Side-chain swaps in a minibinder against orotate phosphoribosyltransferase

The binder covered a patch of bacterial orotate phosphoribosyltransferase where a strand offers exposed backbone and hydrophobic side chains, bordered by tyrosines and positively charged lysines and arginines. All structures and binding effects described here were computed, not measured.

Target sequence: MRYYQRTELITKLKEVALLEGDFLLRSGKRSKYYLDKYLFEGIPSILRSLAHHMARLVPEDITRLAGVELGGIPVVTALSMETDIPCIFVRKQAKDHGQSKLVEGVYEPGDRVLMIEDVVTTGGQLIEMIGYMKEQMGLSVVGVIAVLDRNEGSRKAFAELGLPFNALFSREDLGF

Starting binder, 71 residues: GKLNSAEDAKRMQKILLAIVKKFDDDDEPVPIDKDDPENAGKSDAQLILDAAIRFARKKGQFDLAKELAKL

This is the structural model for those sequences.
Amino acid sequence: MRYYQRTELITKLKEVALLEGDFLLRSGKRSKYYLDKYLFEGIPSILRSLAHHMARLVPEDITRLAGVELGGIPVVTALSMETDIPCIFVRKQAKDHGQSKLVEGVYEPGDRVLMIEDVVTTGGQLIEMIGYMKEQMGLSVVGVIAVLDRNEGSRKAFAELGLPFNALFSREDLGF
Amino acid sequence: GKLNSAEDAKRMQKILLAIVKKFDDDDEPVPIDKDDPENAGKSDAQLILDAAIRFARKKGQFDLAKELAKL
Repeated sequence: MRYYQRTELITKLKEVALLEGDFLLRSGKRSKYYLDKYLFEGIPSILRSLAHHMARLVPEDITRLAGVELGGIPVVTALSMETDIPCIFVRKQAKDHGQSKLVEGVYEPGDRVLMIEDVVTTGGQLIEMIGYMKEQMGLSVVGVIAVLDRNEGSRKAFAELGLPFNALFSREDLGF
Repeated sequence: GKLNSAEDAKRMQKILLAIVKKFDDDDEPVPIDKDDPENAGKSDAQLILDAAIRFARKKGQFDLAKELAKL
């Protein structure tokens, strides 16, 4: 089998990456469950299947994919390979290289960029990064696709900006 | 009774989240480990403080971990 179908992919994600415990999430909420992105992103059959399903969500006029460090990078790389659309990598903070650079890779002003994330909660940091890419780099950021939307405000935030947002899975799809 | 109240737990949570925001690049949750036998009898505030100390040490913030241990 080249790719897991959606139902089997959900089962595999839960088997390998759904942890039970007592977790303090970055939002400040306590949760008994956590989907550990690195546990599933490191498994080739799962990552390839995620990219396969995500490819169907990519608009036809996209010229560049962008993945946010660190968890978005494996996903965007796999999606780039699946779609043959080149990608760039977005840092959360500029590295200390004298010329502050939030983006690694090749891009051109006017590129139509699709942001690729693994897990989205509120969307706030991503929105700030998108603003910088639009205002300082001349990139047209036209949407966001994520593996998982935890729906902690992200849909409202993206809707208020008129920014299309899709996710492969919700918490309900994964059963937590 | 140090670090025994719900207010103490909220205060420790604010401290831990500030540390995570500053030093965590990966948006990973922090395990609180309340079911670990070595943590039997600890309040929620004590568990959260211990998690902050472990996180600070994991990120190489040893002076911060020492200051947290004084709480």

In the starting model, the binder's first helix laid Q13, L16 and L17 against target L24. In the following loop, binder V30 and I32 paired their backbones with target L24 and D22, while binder D27 formed a salt bridge with target R26. Each variant was compared with the baseline, the best design up to that point.

The first variant combined D27->M and I32->R in the binder loop and was strongly disfavored by the calculation. No reliable pose emerged, so only the old contacts offer clues. Methionine could not keep the salt bridge to target R26, and arginine put a positive charge where isoleucine had rested against target D22, L24 and R30. Either swap could have been responsible.

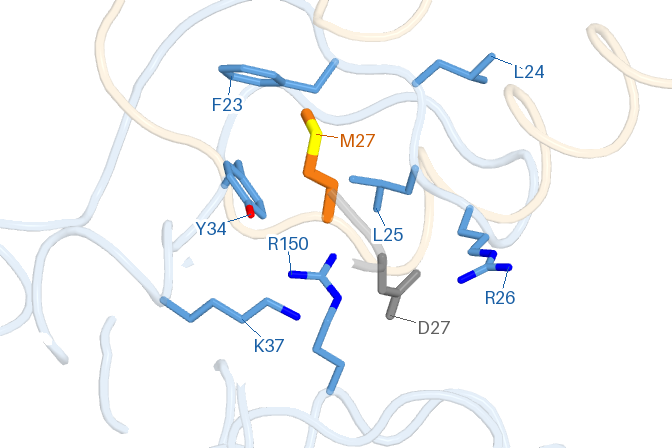
Binder D27->M laid onto the baseline pose near target R26, Y34 and K37, with the old side chain gray, the new one orange and target residues blue. These views use one predicted model apiece and draw its polar contacts as dashes; a bond that most other predictions lack is treated as absent in the text.

Swapping Q13->A and K21->L in the first helix was predicted to be harmful. Binder Q13 had touched target L24 and hydrogen-bonded to the backbone of target G28, whereas binder K21 had only grazed target R26. Alanine's side chain cannot make that hydrogen bond, but with two swaps and an uncertain pose, the cause remained open.

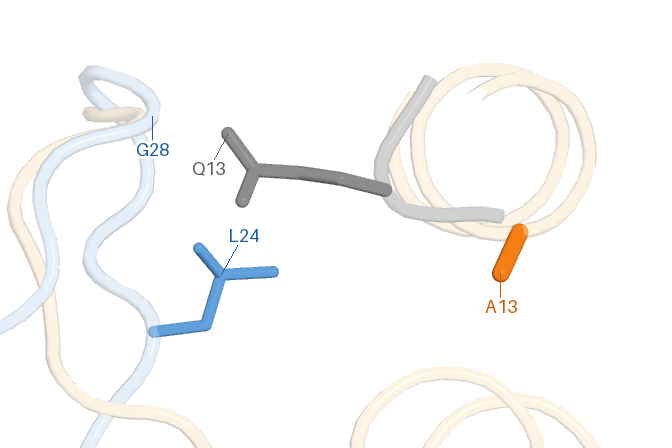
Binder Q13->A laid onto the baseline pose beside target L24 and G28.

In the second helix, D44->L was disfavored. The binder's aspartate had formed a salt bridge with target R30, and the variant could not be placed with confidence. A greasy side chain with no countercharge may have been a poor neighbor for that arginine.

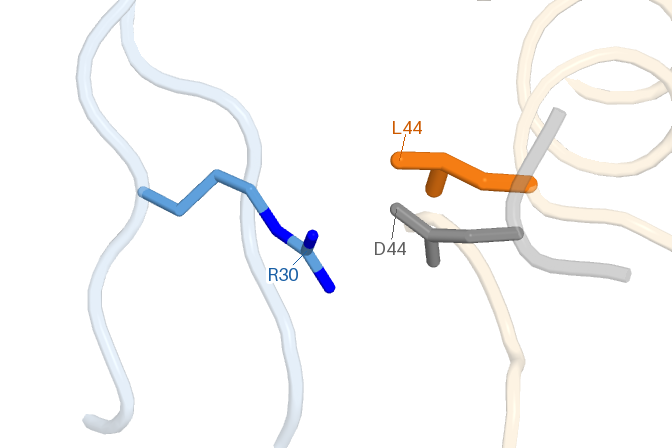
Binder D44->L beside target R30.

The single swap K21->Y in the first helix was predicted to be very harmful. The lysine's marginal contact with target R26 does not explain so large an effect, and the tyrosine variant gave no dependable pose to inspect.

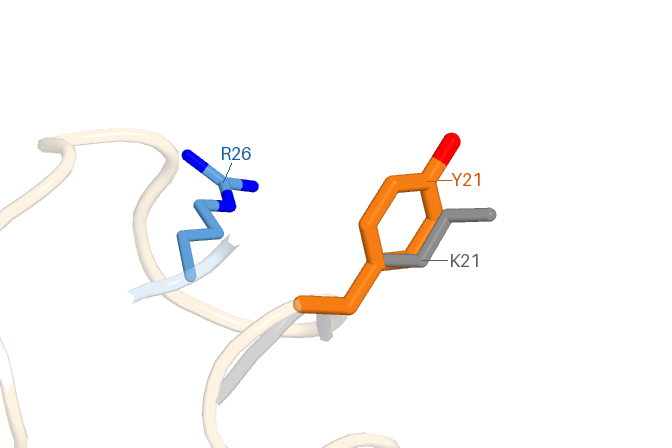
Binder K21->Y laid onto the baseline pose beside target R26.

Pairing E28->D in the loop with D44->S in the second helix was predicted to be harmless, though without gain, so neither was kept. Binder position 28 traded contact with target Y38 for a hydrogen bond to target Y34 and a salt bridge to target K37. The serine gave up the bridge to target R30. Gain and loss may have cancelled, or that bridge may have mattered little.

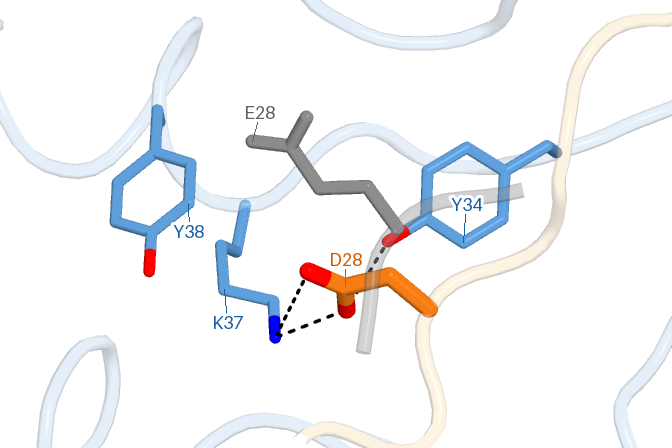
Binder E28->D among target Y34, K37 and Y38.

The calculation was indifferent to the loop swap D26->E, and the baseline stayed. Binder D26 had hydrogen-bonded to target Y38 and, through its backbone, to target K37. The longer glutamate formed a salt bridge with that lysine and lay against target K92, apparently an even exchange.

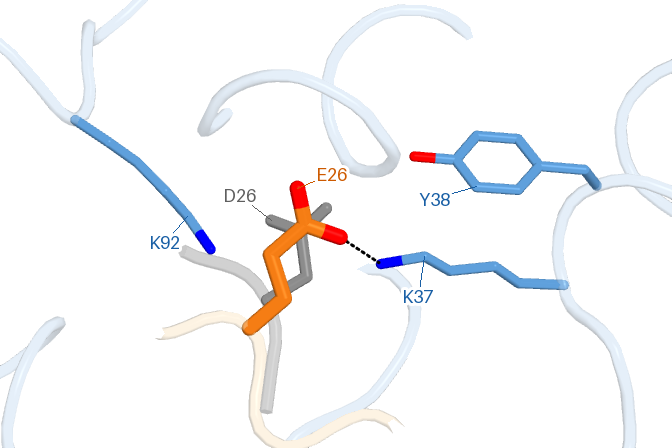
Binder D26->E near target K37, Y38 and K92, with the old binder laid onto the new pose.

Together, the loop swaps D26->T and D27->S were heavily disfavored. The two aspartates had engaged target K37, Y38 and R26, and their replacement left no trustworthy pose. Removing two negative charges plausibly spoiled the match to this basic surface.

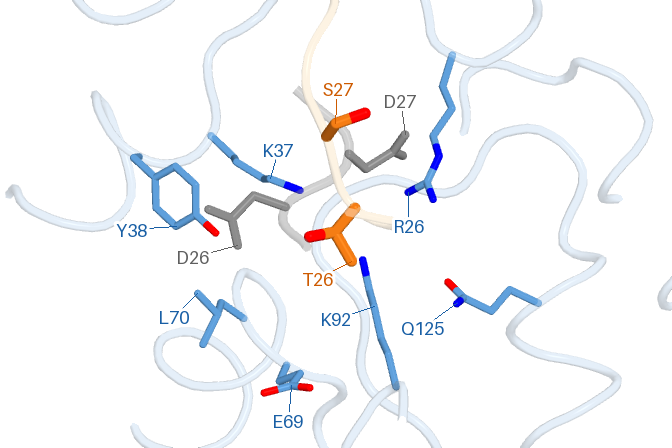
Binder D26->T and D27->S laid onto the baseline pose near target R26, K37, Y38 and K92.

In the first helix, V20->M was favored by the calculation and entered the baseline. Valine had scarcely reached target R26, whereas methionine settled against both target L24 and R26. Its longer, flexible side chain probably extended the hydrophobic face formed by binder L16 and L17 one turn away.

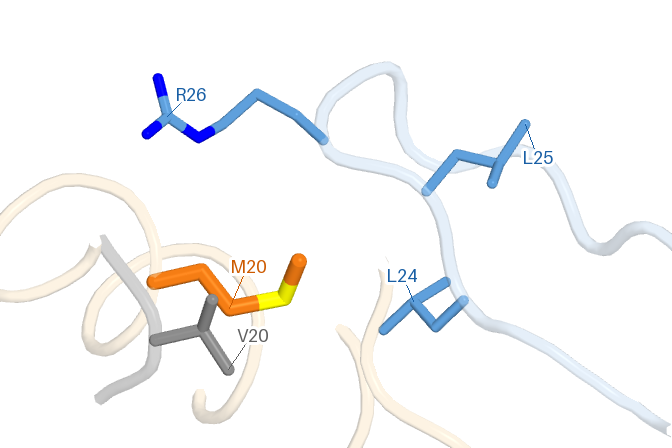
Binder V20->M beside target L24, L25 and R26.

The loop pair D24->G and D25->E was predicted to be helpful, and both swaps were carried forward. Glycine surrendered a salt bridge to target R26, but binder D26 took over that partner, leaving target K37 and Y38. Binder position 25, previously linked through its backbone to target K92, now made a salt bridge to target K37 and hydrogen-bonded and packed against target Y38. The backbone of binder K21 also gained a hydrogen bond to target R26. Glycine's flexibility and glutamate's reach may have jointly allowed this exchange of partners.

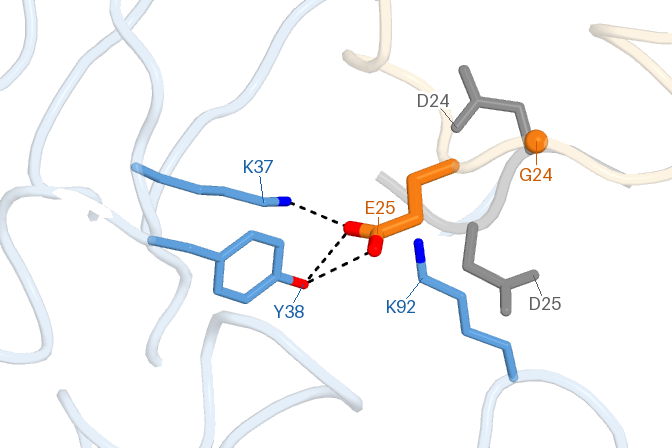
Binder D25->E and D24->G with target K37, Y38 and K92, the old binder laid onto the new pose.

On this baseline, the calculation disfavored D26->E with I32->M, both in the loop. Binder position 26 lost its bridge to target R26 and its contact with target Q125. Methionine kept the isoleucine's contacts and added target F23, but the pose shifted, and binder L16 and L17 came away from target L24. The glutamate swap had been neutral earlier, but the aspartate had since changed partners, so neither swap could be blamed alone.

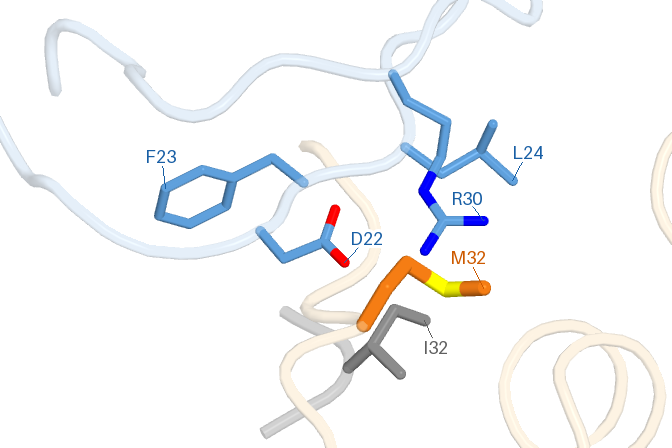
Binder I32->M among target D22, F23, L24 and R30.

A variant carrying Q13->E in the first helix and P29->A in the loop was favored and became the baseline. Binder E13 stayed against target L24 and exchanged its hydrogen bond to target G28 for a salt bridge with target R30. Alanine preserved the proline's contacts with target F23 and Y34. Elsewhere, the backbones of binder G24 and D27 gained hydrogen bonds to target R26 and R150, respectively, while binder I32 lost some packing. Better charge pairing, a freer loop or both could explain the result.

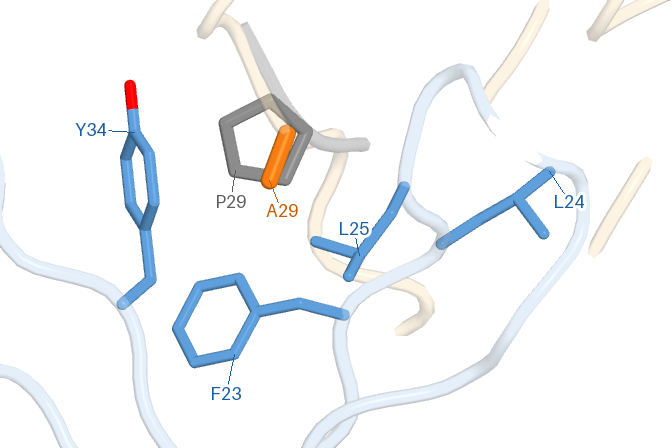
Binder P29->A near target F23, L25 and Y34.

Combining L16->K in the first helix with P31->V in the loop was predicted to do severe harm. Binder L16 had rested on target L24, and binder P31 on target F23, but the variant's placement was uncertain. Lysine brought charge to a hydrophobic contact and valine removed proline's backbone restraint, either of which might have been costly.

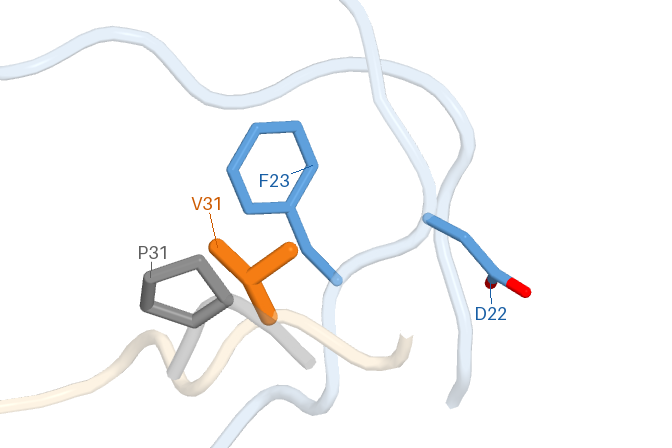
Binder P31->V beside target D22 and F23.

The loop swaps E28->L and D33->H were strongly disfavored. Both original residues had made only glancing contact, as did the histidine. Leucine reached target Y34 and V119 and paired its backbone with target R26, but binder M20 lost its hold on target L24 and L25. The new loop contacts may have come at the helix's expense, and the binder also shed two negative charges.

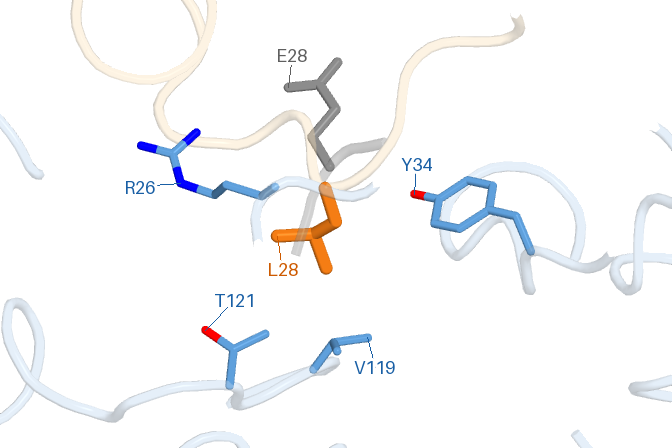
Binder E28->L among target R26, Y34, V119 and T121.

With K21->D in the first helix and A29->W in the loop, the predicted effect was very harmful. Aspartate added a salt bridge to target R26, and tryptophan extended the alanine's contacts to target L19 and D36. Meanwhile, binder L17 lost contact with target R26, and binder D27 lost its hydrogen bond to target R150. The bulky ring may have displaced the loop, although the contacts alone do not account for the size of the penalty.

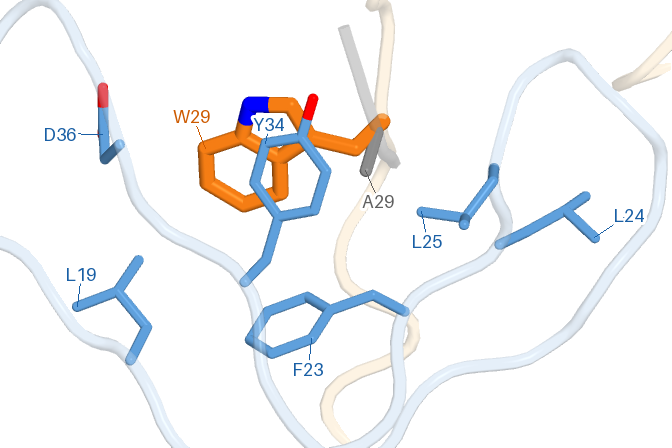
Binder A29->W among target L19, F23, Y34 and D36.

Making D26->Y and D27->N in the loop was disfavored by the calculation. Tyrosine touched target V68 and Q125, and asparagine hydrogen-bonded to target K37, D118 and the backbone of V119. However, the aspartates' salt bridges to target R26 and K37 were gone, suggesting that neutral contacts were a poor substitute for charge here.

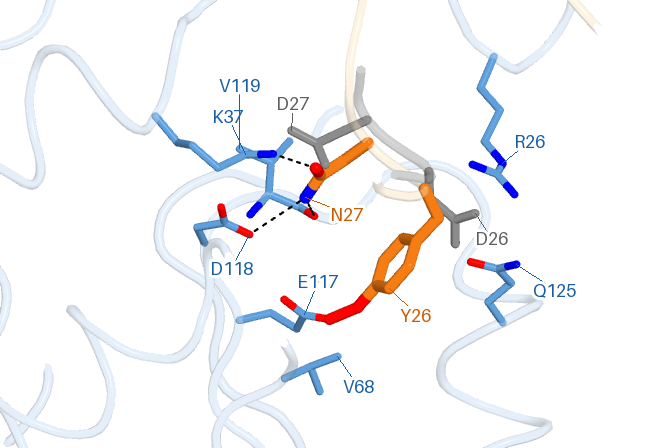
Binder D26->Y and D27->N near target R26, K37, V68, D118, V119 and Q125.

The best design overall carried Q13->E, V20->M, D24->G, D25->E and P29->A. It was strongly favored over the start, and its interface was predicted with confidence.

Final binder: GKLNSAEDAKRMEKILLAIMKKFGEDDEAVPIDKDDPENAGKSDAQLILDAAIRFARKKGQFDLAKELAKL

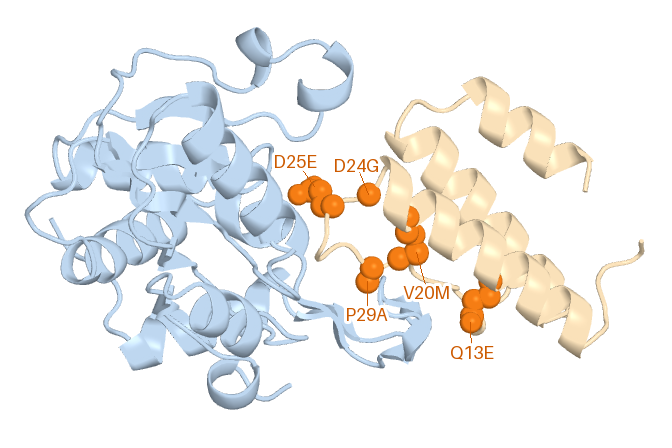
The final complex, with the target pale blue, the binder pale orange and side chains that differ from the start as orange spheres.

Against this target, the predictions favor a hydrophobic helix face, with binder L16, L17 and a long side chain such as M20 covering target L24, and binder E13 reaching target R30 alongside. They also favor an acidic loop after a flexible G24, in which binder E25 and D27 meet target K37 and binder D26 meets target R26. Farther along, compact binder residues A29 and P31 sit against target F23, while the backbones of binder V30 and I32 pair with target L24 and D22.

The predictions argue against neutralizing both binder D26 and D27, or placing tyrosine at binder position 21 or leucine at 44. Charge at 16 and large hydrophobic side chains at 28 or 29 also warrant caution, though these were seen only in paired swaps. Added contacts were disfavored when they came with a loss of helix packing, so each swap is best judged across the whole modelled interface.